Mutating a nanobody against a YCII-related domain

The target was the YCII-related domain-containing protein of Jiangella asiatica.

Target sequence: MTQYAVLIYEREAPGGTAPELPPEVIAAHEKLPERIVAAGGREVGGLALEPSSTATSIRGDLVTDGPFIETKEVLAGVFIIEARDLDHAIELARMTPIVDGGVEVRPLLGLDFQGLS

Starting nanobody, numbered sequentially rather than by an antibody scheme: EVQLVESGGGLVQAGDSLRLSCTASGRLRSNYNMAWFRQAPGKEREFVSVIRTLRGKTDYADSVRGRFSISADSAKNTVYLQMNSLKPEDTAVYYCAVNNYFSYYLYTSEEYFTHWGQGTQVTVSS

Co-folded model of the target and the binder:
């Protein structure tokens, strides 16, 4: 089993604020780990981000409000899956509920969380 | 799979207080909504109160605002509903529900909740 990042990109509400997601989309996200297991994968963990209006960008000594790159679809979160190979990872990632955007699948080079023993 | 267990229901007199508890087990996200709904005999299930575990935001149905108080003990994955000044119209089965996703909003409609407890009966006599 190999680890992959699934990067979630969604269009935000005006002003870089949180989109209002339909109940069925939220329910689909909640059930996604079970669906991944049923398809032979596993969700390792994930990061959910506040909207891009809360972002701060740093370029050398320059500190500015907003996301690093202005885009229509912004990074909303990342989750990590275990899959047999890239084709399987793509199959799992296609289950991700998306309203207006998409996902990017990328193999992990490594995973290291600093935690207690 | 998230599992929910309610407790604390019972028979009380009008004007009394009662505290309900809901304990969640299984895989919980670090940020979720936990809510109380209630259903009186022959009526639709209705929203009572909700708490979002991130930063402890709360909301209440108008019929209970000022009388009921929702709180959470995140270390125990337990949510409490303190019900004061109980009225006969508060008689219902009270259900605990959870929206176990990284929600931006504080949801009050039952369609946003995918995991439900079995319910606990609250009866308020005149």
């Amino acid at each position: 089993m190999t680890q992959y990042a699934v990067l979630i990109y969604e269009r935000e509400a005006p002003g870089g604020t949180a989109p209002e997601l339909p109940p069925e989309v939220i329910a689909a996200h909640e059930k996604l780990p079970e669906r991944i297991v049923a398809a032979g994968g596993r969700e390792v963990g994930g990061l959910a981000l506040e909207p891009s209006s809360t972002a701060t960008s740093i370029r050398g000594d320059l500190v500015t409000d907003g996301p690093f790159i202005e885009t229509k679809e912004v990074l909303a979160g990342v989750f990590i899956i275990e899959a047999r190979d890239l084709d399987h990872a793509i199959e799992l990632a296609r289950m991700t509920p998306i309203v207006d955007g998409g996902v990017e699948v990328r193999p992990l080079l490594g995973l290291d969380f600093q935690g207690l023993s | 799979e998230v599992q929910l267990v309610e407790s604390g229901g019972g028979l009380v007199q009008a004007g009394d207080s009662l505290r309900l508890s809901c304990t969640a087990s299984g895989r919980l996200r670090s940020n979720y909504n936990m809510a109380w709904f209630r259903q009186a005999p022959g009526k639709e299930r209705e929203f009572v109160s909700v708490i979002r575990t991130l930063r402890g935001k709360t909301d209440y149905a108008d019929s209970v605002r000022g009388r009921f108080s929702i709180s959470a003990d995140s270390a125990k994955n337990t949510v409490y509903l303190q019900m004061n000044s109980l009225k006969p119209e508060d008689t219902a089965v009270y259900y605990c529900a959870v929206n176990n996703y990284f929600s931006y909003y504080l949801y009050t409609s039952e369609e946003y909740f995918t995991h439900w407890g079995q319910g606990t009966q609250v009866t308020v006599s005149s």

All structures and effects on binding described here were inferred by computation, and none was observed in an experiment.

Step 1. The CDR3 mutation Y105R was predicted to diminish binding. The binder's tyrosine had rested against target loop residues A18 and E20 and hydrogen-bonded to the A18 backbone. Arginine kept that bond and formed a salt bridge with E20, but the packing disappeared, as did a hydrogen bond from binder Y101 to target H29. The new charge pair apparently did not repay these losses, and the starting sequence remained the working design.

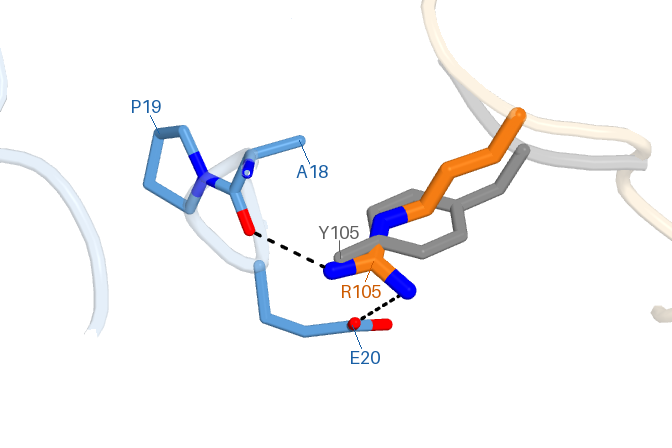
Y105R beside target A18, P19 and E20, with the old side chain in gray, the new one in orange and target residues in blue. The close-ups each come from a single predicted structure, whose polar contacts are dashed; only those that persist from model to model count as bonds in the text.

Step 2. With R29I+E111Y+H115Y, predicted binding was reduced. Binder R29, in CDR1, had formed a salt bridge with target E43, while in CDR3, E111 had leaned on target P23 and H115 had grazed target E30. Isoleucine cannot supply a salt bridge, which was one plausible cost. The variant could not be placed reliably on the target, however, and it was set aside.

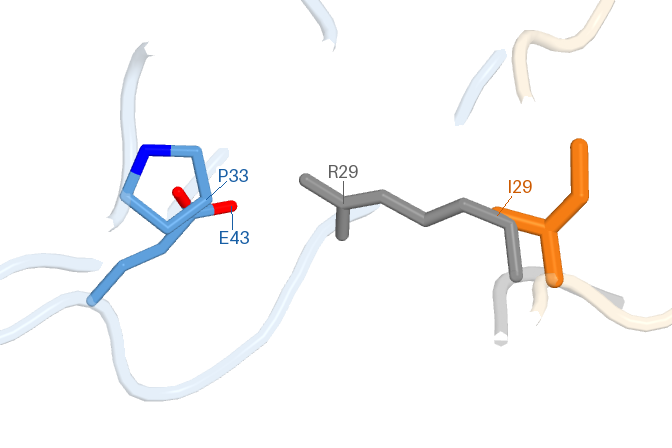
R29I with target P33 and E43.

Step 3. Y107S, in CDR3, was predicted to be very harmful. The tyrosine had packed against I26, a hydrophobic residue on a target helix, and with serine no convincing binding arrangement emerged. Serine was probably too short and polar to cover the isoleucine as a ring could. The working design kept Y107.

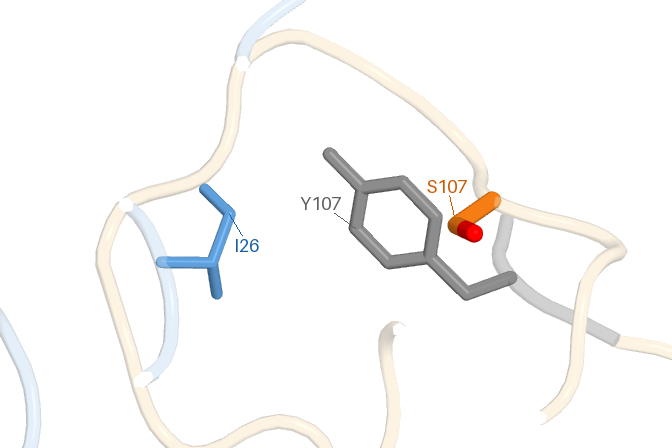
Y107S next to target I26.

Step 4. N100I+Y104S+Y105W, all in CDR3, sharply reduced predicted binding and was dropped. Binder N100 had met target E30 through packing and a backbone hydrogen bond. Y104 had lain against target A18 and P51 and bonded to the L49 backbone, while Y105 had covered target A18 and E20. The variant's placement was uncertain, and the loss could not be assigned to any one mutation.

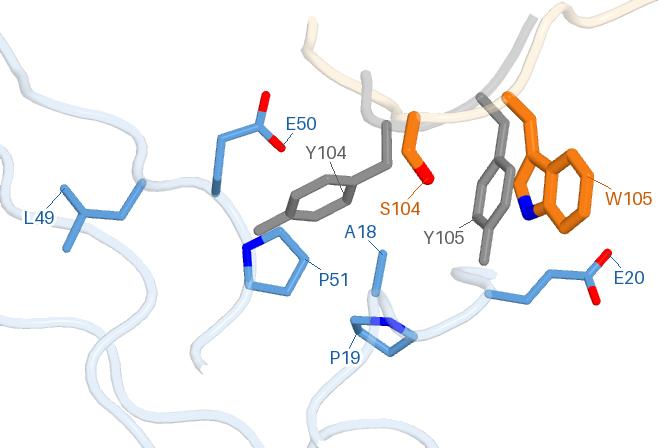
Y105W and Y104S, laid onto the earlier design's pose, near target A18, E20, L49 and P51.

Step 5. The CDR3 combination N100E+Y101F+F102D+E111I was predicted to diminish binding greatly. Binder Y101 had packed against target I26 and H29 and hydrogen-bonded to H29, and N100, F102 and E111 had touched target E30, A48 and P23, respectively. No dependable complex was obtained, and the set was discarded. Possible costs included the missing tyrosine hydroxyl, a new carboxylate beside acidic E30 and another against nonpolar A48.

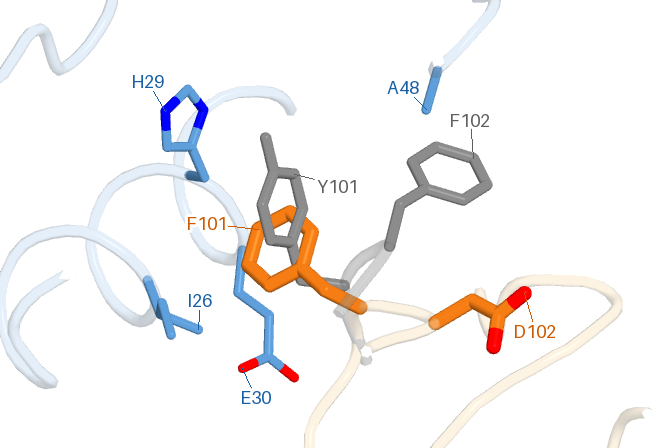
Y101F and F102D, superimposed on the earlier design's pose, with target I26, H29, E30 and A48.

Step 6. Y104S+Y105R+T114S+H115Y, again in CDR3, was predicted to boost binding. Binder S104 gave up the tyrosine's contacts and only brushed target E50, while R105 packed against target E20. S114 kept the threonine's hydrogen bond to target E30 without its packing on A27 and E30, and Y115, like the histidine, scarcely reached E30. Binder Y101 gained contact with target L21 and lost its bond to H29. These mostly thinner contacts did not explain the gain. Y105R had been unfavorable alone, so either its effect depended on its neighbors or the other mutations outweighed it. All four entered the working design.

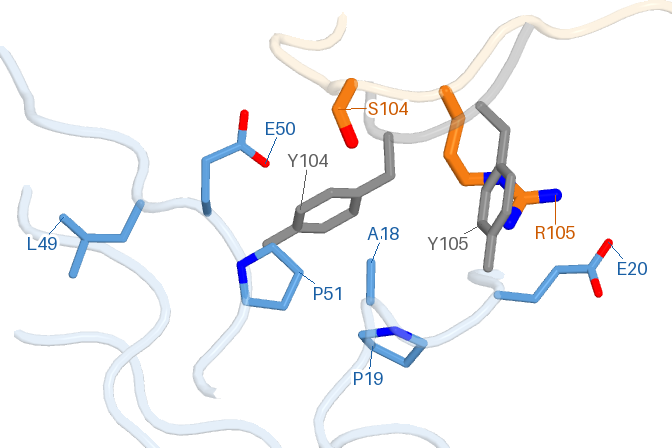
Y104S and Y105R with target A18 to E20 and L49 to P51.

Step 7. R27M, in CDR1, reduced predicted binding. The arginine had only skimmed target P33, and methionine made no lasting contact. Nearby, binder L28 gained packing against target P33 and E34, and binder R29 gained a hydrogen bond to the backbone of target H29. The contacts left the decline unexplained, although removing a positive charge near an acidic surface may have mattered. R27 was retained.

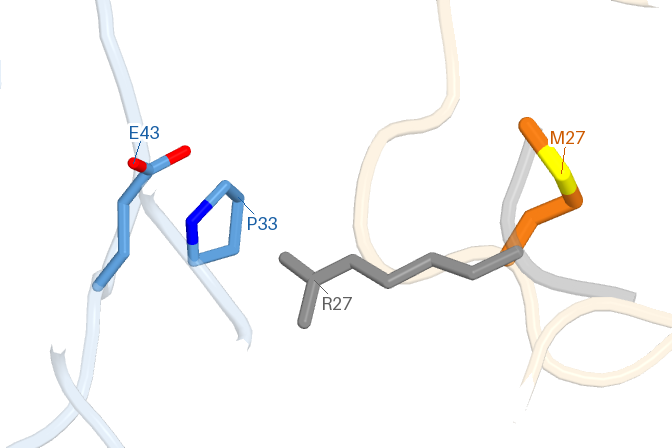
R27M near target P33 and E43.

Step 8. Y115D was predicted to be harmful. The binder's tyrosine had made only glancing contact with target E30, whereas aspartate put a negative charge close to that glutamate. Repulsion was the likely cause, suggesting that even a peripheral position was sensitive to charge. The working design kept Y115.

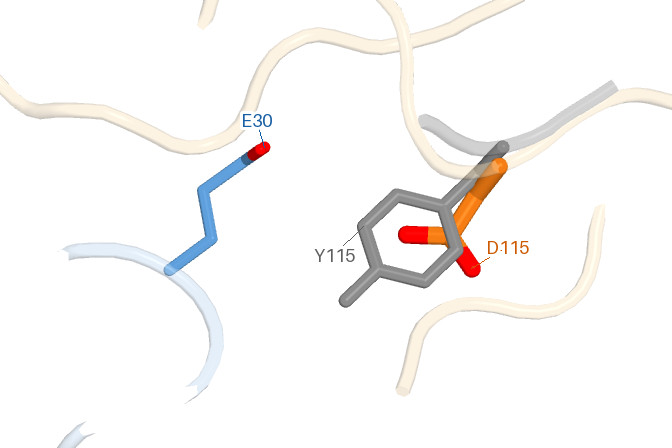
Y115D beside target E30.

Step 9. After S114N, predicted binding was reduced. Both serine and asparagine hydrogen-bonded to target E30, and the variant even gained a salt bridge from binder R52 to target E50 and packing from binder R105 to target A18. The contacts therefore gave no clear reason for the result, though the larger amide may have fitted less comfortably against the helix. Serine stayed.

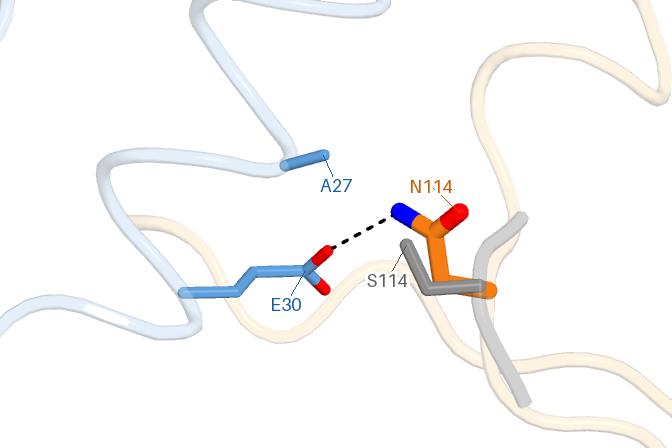
S114N with target A27 and E30.

Step 10. F102M+R105D+Y112K+S114D was predicted to be severely harmful and was not kept. Binder F102 had contacted target A48, and Y112 had covered target P23 and I26. R105 and S114 had met target E20 and E30, so both new aspartates were liable to face glutamates. Repulsion and the loss of aromatic packing were reasonable explanations, but there was no trustworthy model of the complex against which to check them.

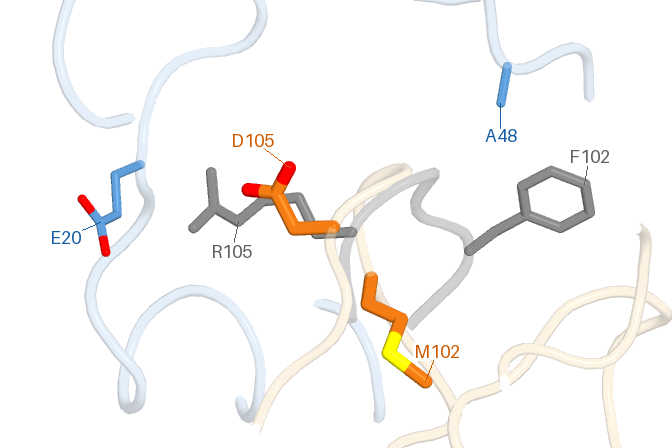
F102M and R105D, overlaid on the earlier design's pose, with target E20 and A48.

Step 11. F102Q improved predicted binding. Glutamine packed against A48, on a target strand, as phenylalanine had. Elsewhere, binder framework residue E1 gained packing against target E34, and binder R105 against target A18. The site evidently did not require a ring, perhaps because glutamine's methylene groups could cover the small alanine while its amide stayed hydrated. Q102 joined the working design.

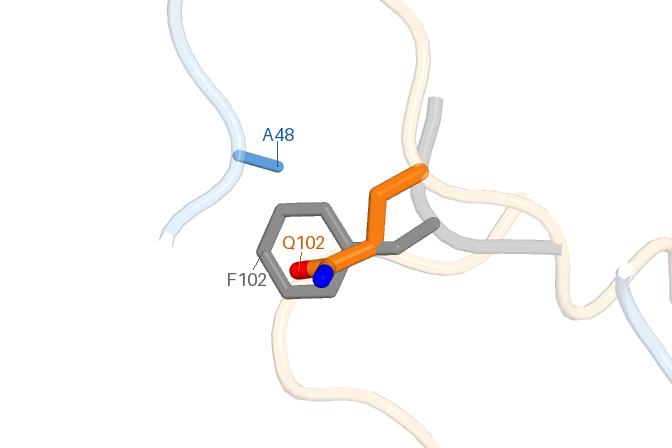
F102Q against target A48.

Step 12. N33Q+R55G+N99L was predicted to boost binding. In CDR3, N99 had hardly touched target I26 and E30, whereas leucine packed against I26, a natural match of aliphatic side chains. In CDR2, glycine removed the salt bridge from R55 to target E50, but binder R52 took over that partner. Position 33, in CDR1, had no persistent contact before or after. Binder S104 also gained packing against target P51, and Y107 a hydrogen bond to the target's L21 backbone, while R105 lost its packing on target A18 and a bond to the P19 backbone. The leucine offered an attractive explanation, but no variant isolated it. All three mutations were carried forward.

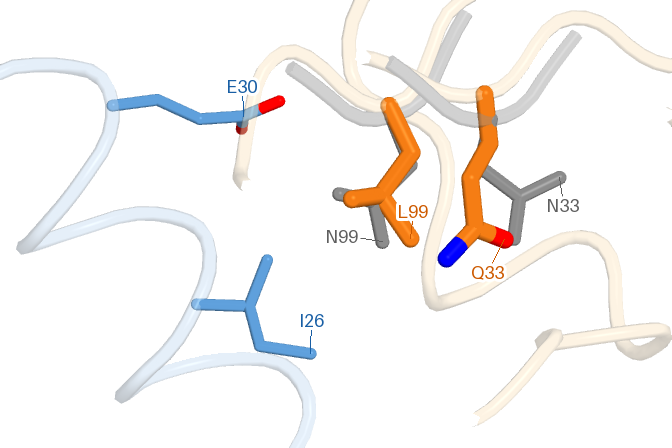
N99L and N33Q with target I26 and E30.

Step 13. With L99P+S104D+R105M+Y107K, predicted binding was greatly reduced. Binder L99 and Y107 had both covered target I26, S104 had met target P51, and R105 had engaged target A18 and E20. The variant's position on the target was unresolved. Proline may have distorted CDR3, and lysine probably suited the hydrophobic site poorly, but their effects could not be separated from the others. The working design was left as it was.

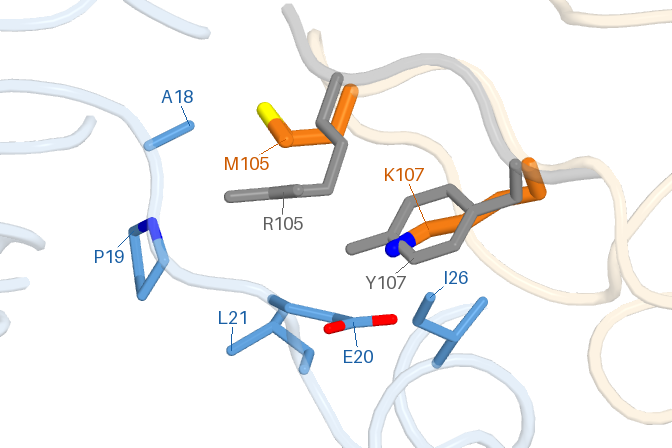
R105M and Y107K, placed on the earlier design's pose, with target A18 to L21 and I26.

Step 14. R27Y+N100D+Y107F+Y112D was predicted to diminish binding steeply and was rejected. Binder Y112 had packed against target P23 and I26 and hydrogen-bonded to E20 and the L21 backbone, and Y107 had also engaged L21 and I26. N100 had lain against target E30, while R27 had just reached target E43. No reliable arrangement was found for the variant. Losing one ring and both hydroxyls, while adding acids near target glutamates, could have accounted for the drop.

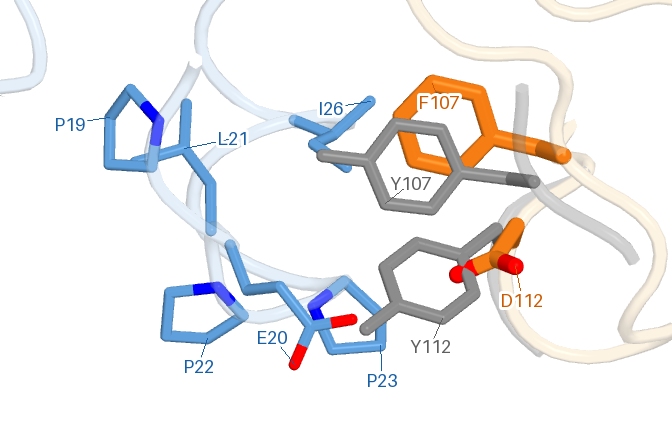
Y112D and Y107F with target P19 to P23 and I26.

Step 15. Q102L+S104G+Y115H was predicted to be strongly harmful. Leucine preserved the contact with target A48, but G104 lost the packing against target P51 and only grazed A18 and E50. H115 lost the tyrosine's faint contacts with target E30 and K31. Binder N100 also stopped packing against E30, and Y112 lost its bond to target E20, although R105 gained contact with target P19. These scattered changes suggested a shift in CDR3, possibly aided by glycine's flexibility. None of the mutations was adopted.

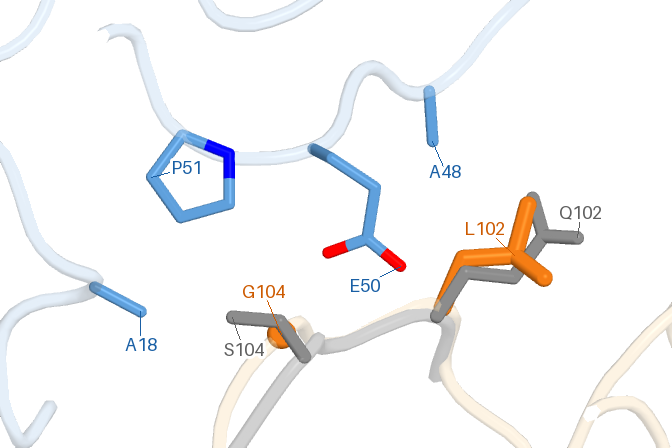
S104G and Q102L with target A18, A48, E50 and P51.

Step 16. Q102W left predicted binding essentially unchanged. Tryptophan reached target G46 as well as A48, and new hydrogen bonds joined binder Y101 to target H29 and binder S104 to target E50. In exchange, Y101 lost its packing against target L21 and I26, and Y107 lost its packing against I26. The gains and losses appeared to cancel, and the working design kept Q102.

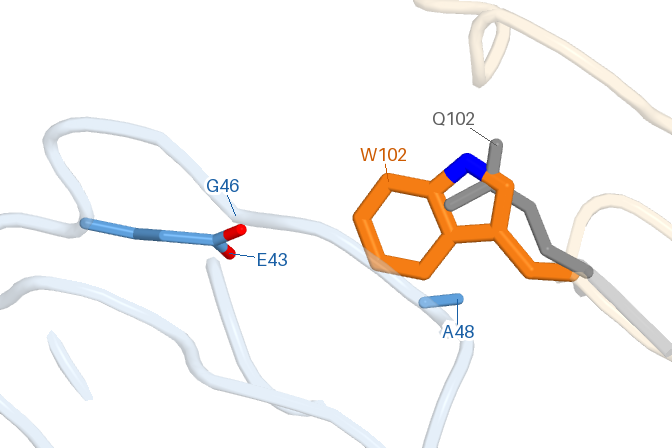
Q102W with target E43, G46 and A48.

The best design was the one reached in step 12, which carried N33Q+R55G+N99L+F102Q+Y104S+Y105R+T114S+H115Y. Its predicted binding was greatly improved over the start, and its interface was modelled with confidence.

Final sequence: EVQLVESGGGLVQAGDSLRLSCTASGRLRSNYQMAWFRQAPGKEREFVSVIRTLGGKTDYADSVRGRFSISADSAKNTVYLQMNSLKPEDTAVYYCAVLNYQSSRLYTSEEYFSYWGQGTQVTVSS

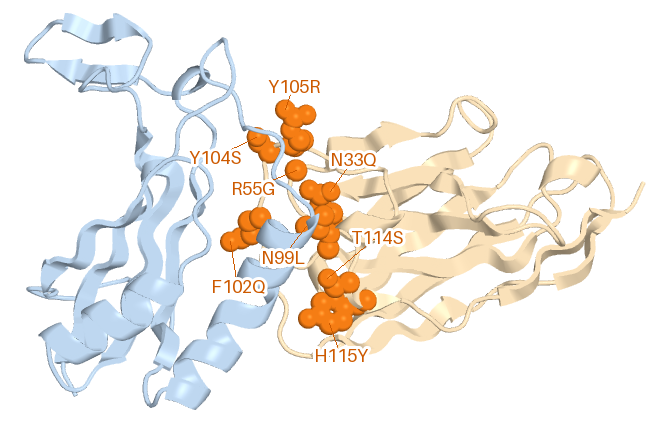
The whole final complex, with the target in pale blue, the binder in pale orange and the side chains that differ from the start as orange spheres.

The predictions favored a binder whose CDR3 covered the target's nonpolar L21, P23 and I26 with large side chains. Binder L99, Y101, Y107 and Y112 converged on I26, and the last two also hydrogen-bonded to the L21 backbone. The evidence was clearest for Y107, the only one of these mutated alone. Around this core, the favored design met the target's glutamates with basic or neutral polar residues: R29 with target E43, R52 with E50, R105 with E20, and N100 and S114 with E30. Against target A48, glutamine at binder position 102 was preferred to phenylalanine and roughly matched by tryptophan, while serine at 104 sufficed against target P51.

The predictions disfavored shrinking binder Y107 to serine, enlarging S114 to asparagine and replacing R27 with methionine. They also argued against adding negative charge near this glutamate-rich surface: every variant with a new acidic residue fared worse, although only Y115D tested one alone. An extra salt bridge or hydrogen bond did not by itself ensure better predicted binding, particularly when packing was lost in exchange.